# Mutating a minibinder against Maf-like protein

The target was Maf-like protein, with this sequence: MKITICGSLLFFQEMVDAKSKLEKFSHTVSLPEQIEGTDYSNKSIEQGVRNIQKHNAIIKHYKRIINSDAILVWNKTKKGIENYVGGNTFLEMGFAFVNNKSIYLLNPIPKGLNYEEEMRGMAPIVLNGKLDRIRD

The starting minibinder was: MSEREEEALLDQLEELVDLLDEVVSRIESGDDSPAQNRRALRIGVMIFALIVRLDDDDDERERRLAVRFIEVLRRYDDAQDDDR

In silico complex, binder last:
């Protein structure tokens, strides 16, 4: 199965580890794009490079979602909110949903966010940490 | 895709980014309701679809709009993560 991982880059190393594990189960896994810039001495050149990188990353990430069979949302506790799903990731869940992609959540749907009911309506499959539950 | 069709899609992309910017601004100001988040969802999904459909990394107008969109998304995340 082709899988795109979505979530906060705070957990990027965990996503890298998960990719390796999922690949052992014969999945093809894409990670979120990282755009890290070092401040250049010429801000005009730095801004141009960052804009190109940002544009390429967005196209690449959204194309990976629609070319995948599923997304895996890496929802973990962040700033005291259990199983947190940020606004960006919420929108990516919506994009997967309208394109008929399966949505896996690492952990249960977070409670108390103003988009909780919308996430429930997308019928995500909750793994409870068990990556081997992702099957064709 | 013709140049006329691309220009129309870029016009639509700009309108949607403007609308998302306004929705996120309202959320940042404390009007963070389920209804506002549903609006963000609908608009964001349409923007994602347009960006994929345009798929032209050499177009400067599309690049500027994509960068605006990324900044709006960062603000949306920050608004959901609580203020700092």
């Amino acid at each position: 199965m082709k899988i795109t991982i979505c979530g906060s880059l705070l957990f990027f190393q965990e996503m890298v580890d998960a990719k390796s594990k999922l690949e052992k189960f014969s999945h093809t896994v894409s990670l979120p794009e990282q755009i890290e810039g070092t401040d250049y001495s010429n801000k005009s050149i730095e801004q141009g490079v960052r804009n190109i990188q940002k544009h390429n990353a967005i196209i690449k990430h959204y194309k990976r979602i629609i070319n995948s069979d599923a997304i895996l949302v890496w929802n973990k506790t962040k700033k005291g909110i259990e199983n947190y799903v940020g606004g960006n990731t919420f929108l990516e869940m919506g994009f997967a949903f309208v394109n008929n992609k399966s949505i896996y959540l690492l952990n249960p749907i977070p409670k108390g966010l103003n988009y909780e009911e919308e996430m429930r309506g997308m019928a995500p499959i909750v793994l409870n940490g068990k990556l081997d539950r992702i099957r064709d | 895709m013709s140049e006329r069709e691309e220009e129309a899609l870029l016009d639509q992309l700009e309108e949607l980014v403007d609308l998302l910017d306004e929705v996120v601004s309202r959320i940042e100001s404390g009007d963070d309701s389920p209804a506002q988040n549903r609006r963000a969802l609908r608009i964001g999904v349409m923007i994602f679809a347009l960006i994929v459909r345009l798929d032209d990394d050499d177009d400067e107008r599309e690049r500027r709009l994509a960068v605006r969109f990324i900044e709006v998304l960062r603000r949306y995340d920050d608004a959901q993560d609580d203020d700092r």

All structures and effects on binding came from a computer model and were not measured.

## Glutamate 62 to lysine

The starting sequence served as the first working design. Its Glu62, in helix 3, lay against target His55 and hydrogen-bonded to it. With lysine there, predicted binding was much weaker. Lys62 found no lasting partner, and binder Val52 and Arg63 lost touch with target Lys63 and Asn51, respectively. A positive charge probably suited this spot poorly.

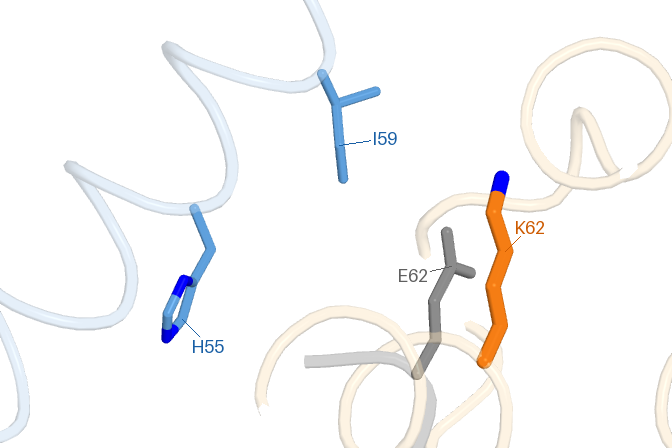
Glutamate 62 to lysine, with the old side chain in gray, the new one in orange, and target His55 and Ile59 in blue. Throughout, dashed lines are the polar contacts of just the one model drawn; the text counts only contacts that most of the models share.

## Phenylalanine 48 to leucine

Binder Phe48, in helix 2, nestled among target Tyr62, Leu91, Glu92 and Phe95. Leucine was predicted to diminish binding greatly. It reached only Tyr62 and Phe95, while nearby binder Ile51 and Val52 also lost contacts. Although hydrophobic, leucine was probably too short to span this patch.

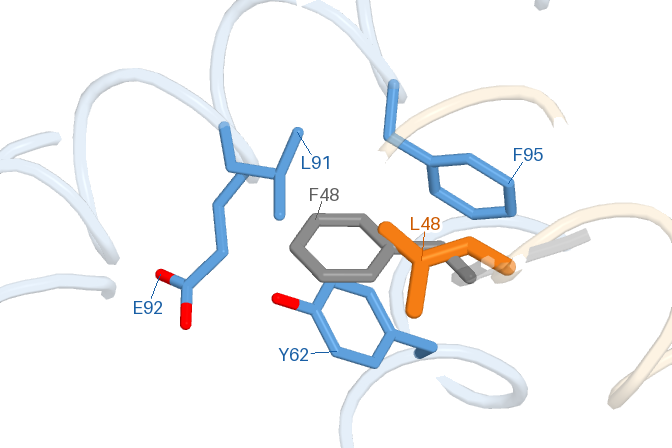
Phenylalanine 48 to leucine, among target Tyr62, Leu91, Glu92 and Phe95.

## Proline 34 to valine

Binder Pro34, in helix 2, rested against target Asn114. Predicted affinity was lower with valine, which only grazed target Asn114 and Glu118. Proline's rigid ring may have helped shape the start of the helix to fit the target's loop.

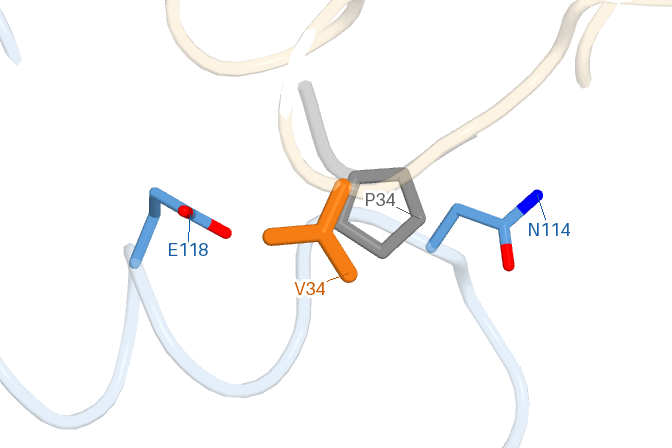
Proline 34 to valine, near target Asn114 and Glu118.

## Phenylalanine 69 to aspartate

In helix 3, binder Phe69 leaned on target Tyr62. The aspartate design was far less likely to bind, by the model. It could not be placed reliably on the target, so its contacts were unknown. Replacing an aromatic ring with a small charged group plausibly spoiled hydrophobic packing.

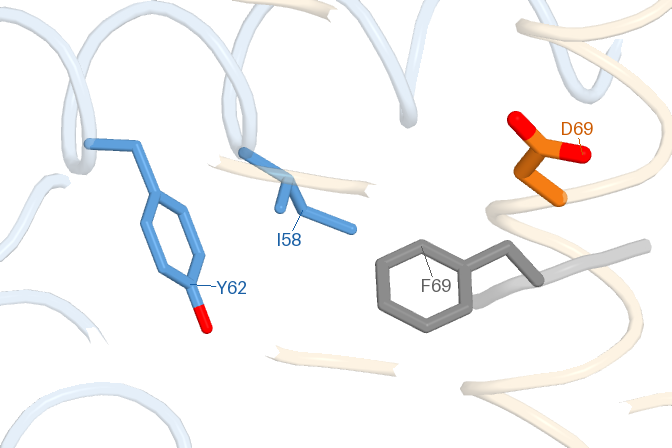
Phenylalanine 69 to aspartate, with target Ile58 and Tyr62.

## Serine 33 to leucine

Ser33, in a binder loop, made only glancing contact with target Asn114. The mutation to leucine was predicted to be harmful. Leu33 settled against Asn114, but binder Asp32 lost its hydrogen bonds to that residue, and binder Phe48 lost contact with target Glu92. These losses apparently outweighed the added packing and a new salt bridge from binder Asp81 to target Lys79.

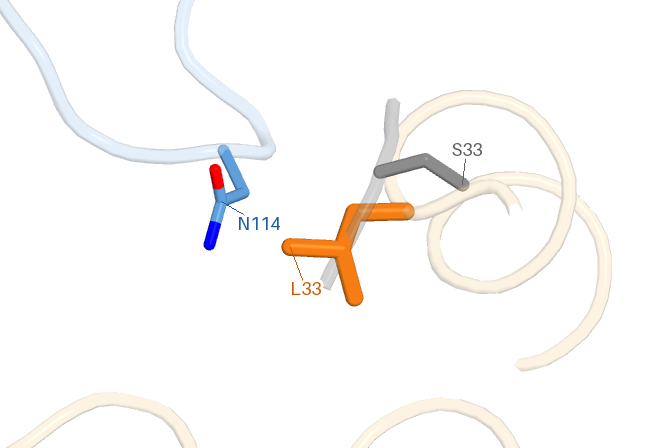
Serine 33 to leucine, beside target Asn114.

## Aspartate 55 to glycine

Binder Asp55, in helix 2, lay alongside target Lys63 and formed a salt bridge with it. Predicted binding was weaker with glycine, which merely brushed target Ile59 and Lys63. The missing charge pair was a likely cause, and glycine may also have loosened the helix.

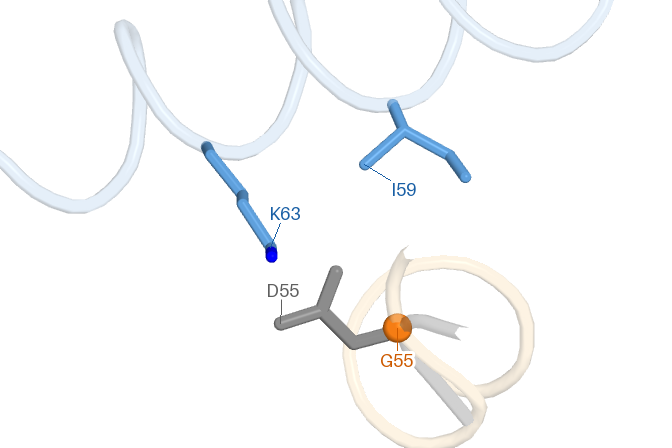
Aspartate 55 to glycine, near target Ile59 and Lys63.

## Glutamate 62 to phenylalanine

The working design still had Glu62, hydrogen-bonded to target His55. Phenylalanine left predicted affinity about the same and was not kept. Its ring lay against target His55 and Ile59, and binder Asp81 gained a salt bridge to target Lys79. The new contacts may have made up for the lost hydrogen bond.

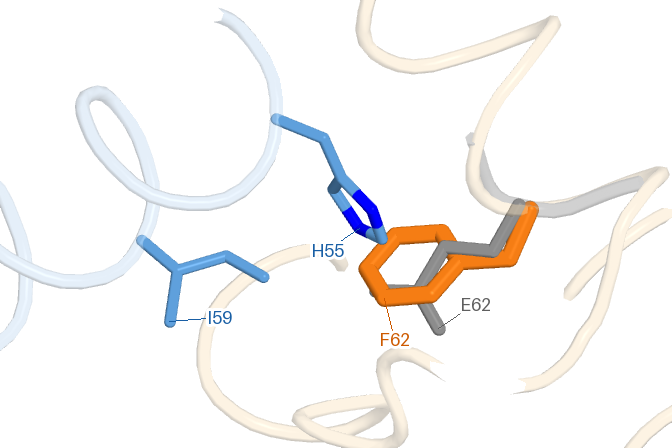
Glutamate 62 to phenylalanine, with target His55 and Ile59.

## Aspartate 57 to serine

Asp57, in a binder loop, only skimmed target His55, Asn56 and Ile59. Serine was predicted to be harmless, though it was not adopted. It made no consistent contact with the target, suggesting that this position contributed little. Binder Val52 also parted from target Lys63, apparently at little cost.

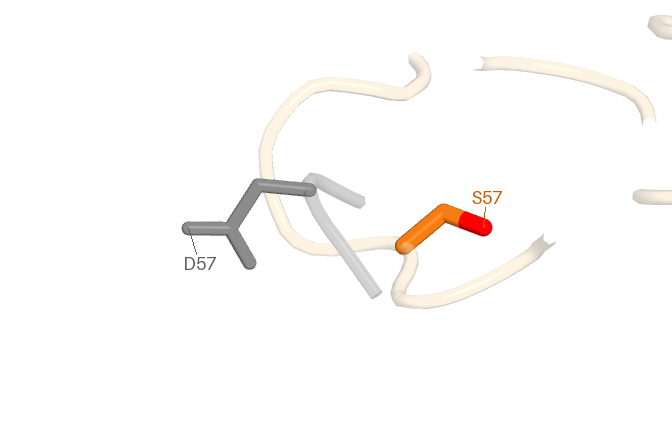
Aspartate 57 to serine, with the old binder superimposed on the new pose and no target residue near enough to show.

## Glutamine 80 to aspartate

Binder Gln80, in helix 3, sat against target Tyr115. With aspartate, predicted affinity was far lower. Asp80 scarcely reached target Gly87 and Tyr115, and the backbone hydrogen bond between binder Asp81 and target Tyr84 disappeared. A shorter, charged side chain probably could not replace glutamine against the aromatic ring.

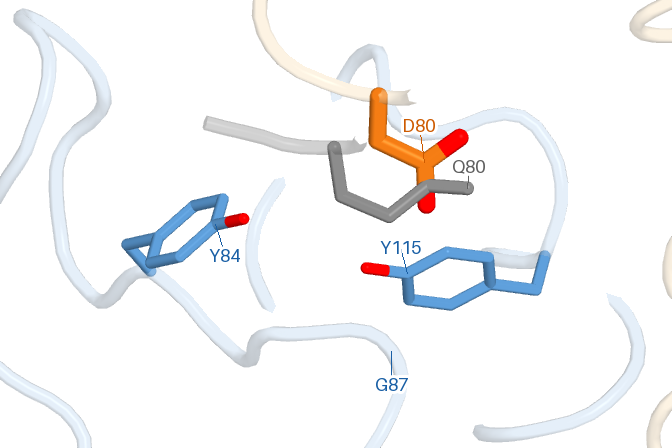
Glutamine 80 to aspartate, near target Tyr84, Gly87 and Tyr115.

## Arginine 63 to methionine

Binder Arg63, in helix 3, stretched across target Asn51, Ile52 and His55. Methionine made predicted binding much weaker. It kept Ile52 and His55 but lost Asn51. In helix 2, binder Val45, Phe48 and Ile51 lost contact with target Phe95, Glu92 and Tyr62, respectively. That wider loosening may have mattered more than the local change.

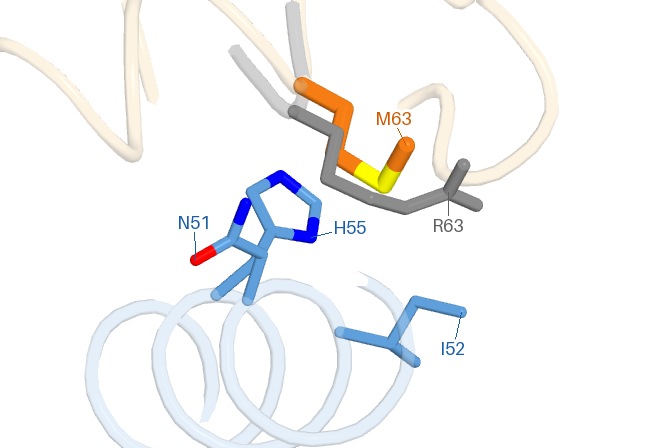
Arginine 63 to methionine, beside target Asn51, Ile52 and His55.

## Glutamate 62 to tyrosine

Tyrosine next replaced binder Glu62, the hydrogen-bond partner of target His55. By the model, this design was less likely to bind. The new ring met target His55 and Ile59 only lightly, and binder Arg63 came away from target Asn51 and Ile52, although binder Ile70 gained contact with His55. The extra hydroxyl may have kept the ring from seating as phenylalanine had.

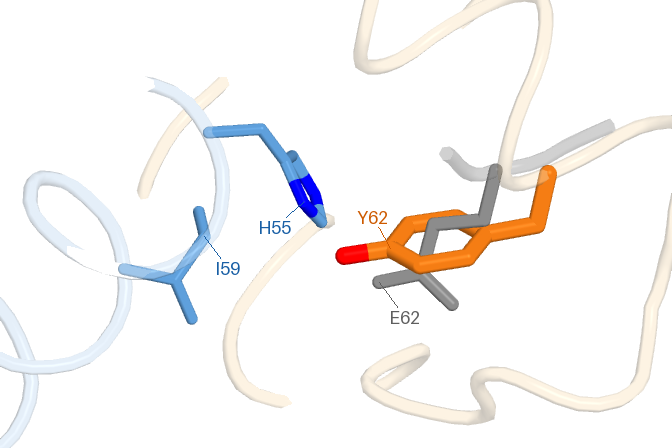
Glutamate 62 to tyrosine, near target His55 and Ile59.

## Leucine 41 to isoleucine

Binder Leu41, in helix 2, fitted against the hydrophobic target residues Phe90, Leu91 and Met122. Isoleucine was predicted to be very harmful. The model gave no dependable arrangement of the complex, leaving no contacts to interpret. Isoleucine has the same atoms as leucine but branches closer to the backbone, so shape probably mattered here as well as hydrophobicity.

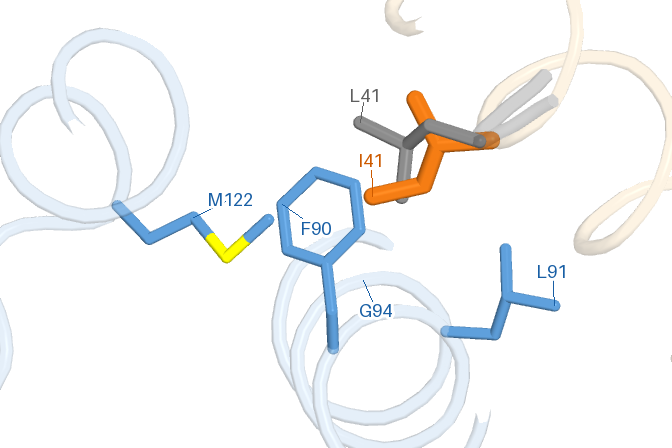
Leucine 41 to isoleucine, with target Phe90, Leu91, Gly94 and Met122.

## Glutamate 62 to arginine

This design put arginine in place of binder Glu62, which touched target His55. Predicted affinity was much lower. Arg62 just grazed target Ile59, the binder shifted on the target, and binder Phe48, Ile51 and Val52 lost contacts. Together with the lysine result, this suggested that positive charge was unwelcome, perhaps because target Lys63 lay nearby.

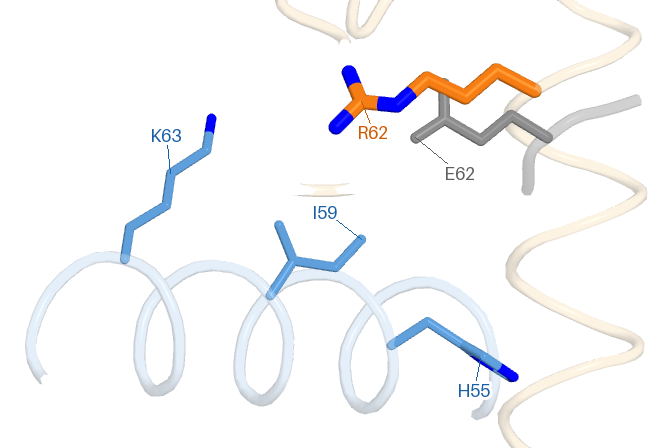
Glutamate 62 to arginine, with target His55, Ile59 and Lys63.

## Aspartate 81 to glutamate

Binder Asp81, in helix 3, formed a salt bridge with target Lys78 and both touched and hydrogen-bonded to target Tyr84. Glutamate was predicted to boost binding, and this became the working design. Glu81 gave up the hydrogen bonds but stayed against Tyr84 and paired with both Lys78 and Lys79 of the target. Its extra methylene group probably brought the charge within easier reach of these loop lysines.

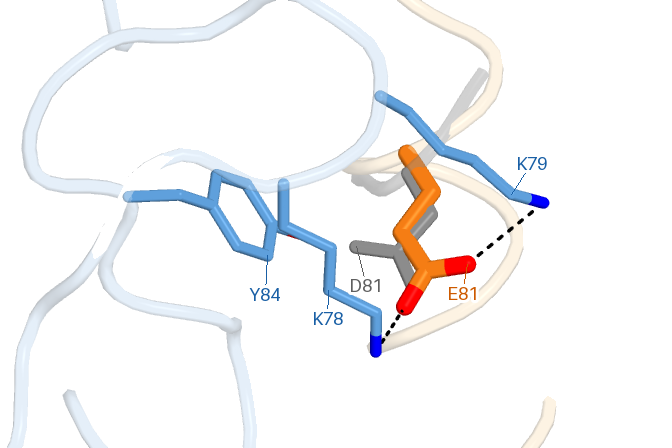
Aspartate 81 to glutamate, beside target Lys78, Lys79 and Tyr84.

## Phenylalanine 48 to methionine

In the new working design, binder Phe48 still contacted target Tyr62, Leu91, Glu92 and Phe95. Predicted binding was stronger with methionine, which joined Glu81 in the working design. Met48 kept the same partners, so the contacts alone did not explain the gain. Its long, flexible chain may have spanned the patch that leucine could not, while fitting more comfortably than a rigid ring.

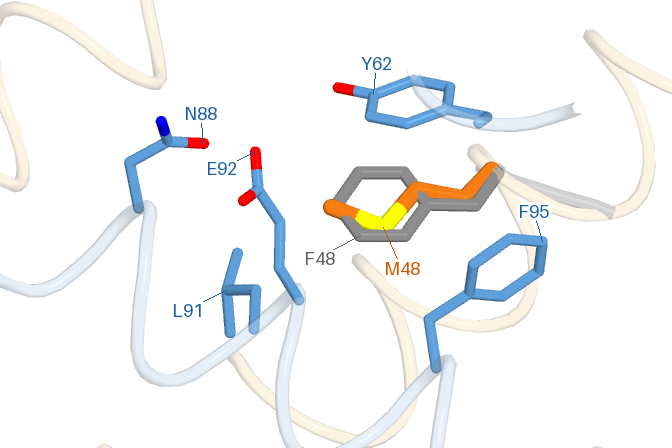
Phenylalanine 48 to methionine, among target Tyr62, Asn88, Leu91, Glu92 and Phe95.

## Aspartate 32 to asparagine

Asp32, in a binder loop, held target Asn114 through backbone and side-chain hydrogen bonds. Predicted binding was essentially unchanged with asparagine, and the working design kept aspartate. Asn32 retained the backbone bond and rested against Asn114, which suggested that the negative charge was dispensable.

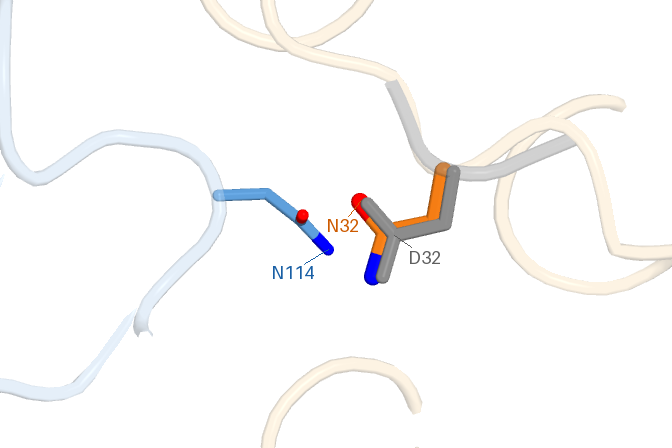
Aspartate 32 to asparagine, beside target Asn114.

## Arginine 63 to glutamine

Binder Arg63, lying across target Asn51, Ile52 and His55, was changed to glutamine. By the model, the design was about as likely to bind as the working design, which stayed as it was. Gln63 touched only His55, so neither arginine's charge nor its reach seemed essential. Given the methionine result, polarity may have been what counted.

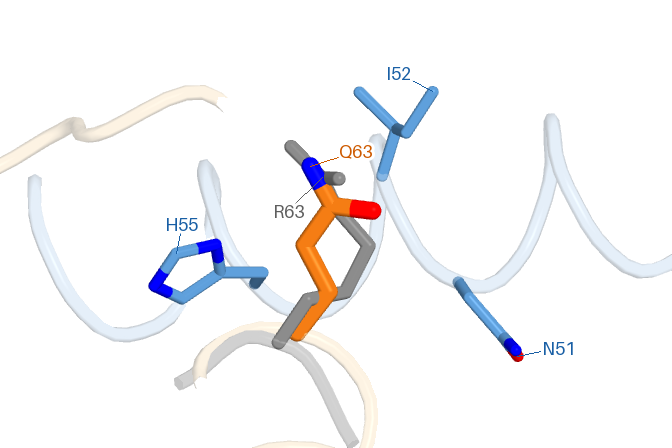
Arginine 63 to glutamine, near target Asn51, Ile52 and His55.

## Glutamate 71 to aspartate

Binder Glu71, in helix 3, had no regular partner on the target. Aspartate made little difference to predicted affinity and was not carried forward. Asp71 sat near the similarly charged target Asp39, but any repulsion was apparently too mild to matter.

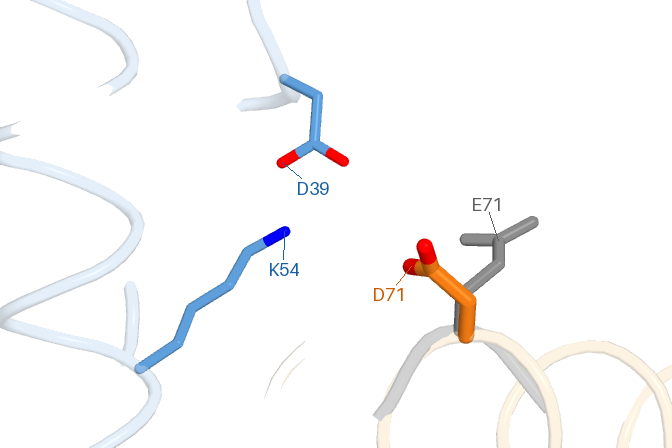
Glutamate 71 to aspartate, with target Asp39 and Lys54.

## The resulting design

The best design combined aspartate 81 to glutamate with phenylalanine 48 to methionine. Its predicted binding was much stronger than that of the starting minibinder, and its interface was modelled with confidence.

Its sequence was: MSEREEEALLDQLEELVDLLDEVVSRIESGDDSPAQNRRALRIGVMIMALIVRLDDDDDERERRLAVRFIEVLRRYDDAQEDDR

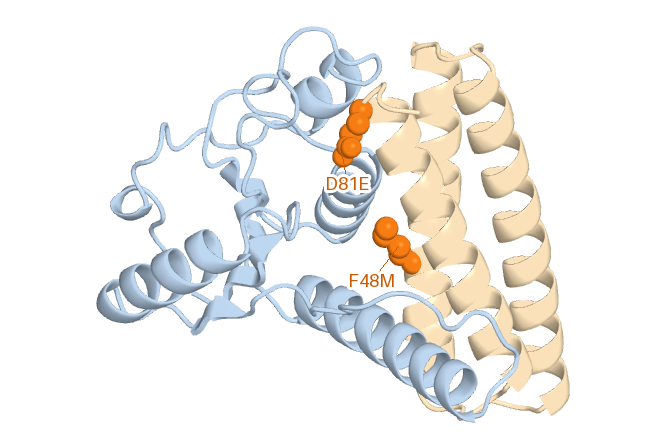
The whole final complex, with the target in pale blue, the binder in pale orange, and the mutated side chains, Met48 and Glu81, as orange spheres.

## What the predictions favored

Binder helix 2 supplied the hydrophobic center of the interface. Leu41 met target Phe90, Leu91 and Met122, Val45 met target Gly94, Phe95 and Val98, and Met48, Ile51 and Val52 gathered around target Tyr62, joined by Phe69 from helix 3. The predictions favored leucine at 41, a long, flexible hydrophobic side chain at 48, and keeping the ring at 69 over aspartate. Even the conservative choices of isoleucine at 41 and leucine at 48 were predicted to be very harmful.

Around this center, the model favored acidic residues facing the target's lysines: binder Asp55 for Lys63, and the longer Glu81 for Lys78 and Lys79. It also preferred binder Gln80 against target Tyr115, and binder Ser33 and Pro34 beside a residue at 32 that could hydrogen-bond to target Asn114. Near target His55, it accepted glutamate or phenylalanine at binder position 62 and a polar arginine or glutamine at 63. Binder positions 57 and 71 tolerated the mutations tried.

At these outer binder positions, the predictions argued most strongly against a positive charge at 62, methionine at 63 and aspartate at 80, and also against leucine at 33, valine at 34, glycine at 55 and tyrosine at 62.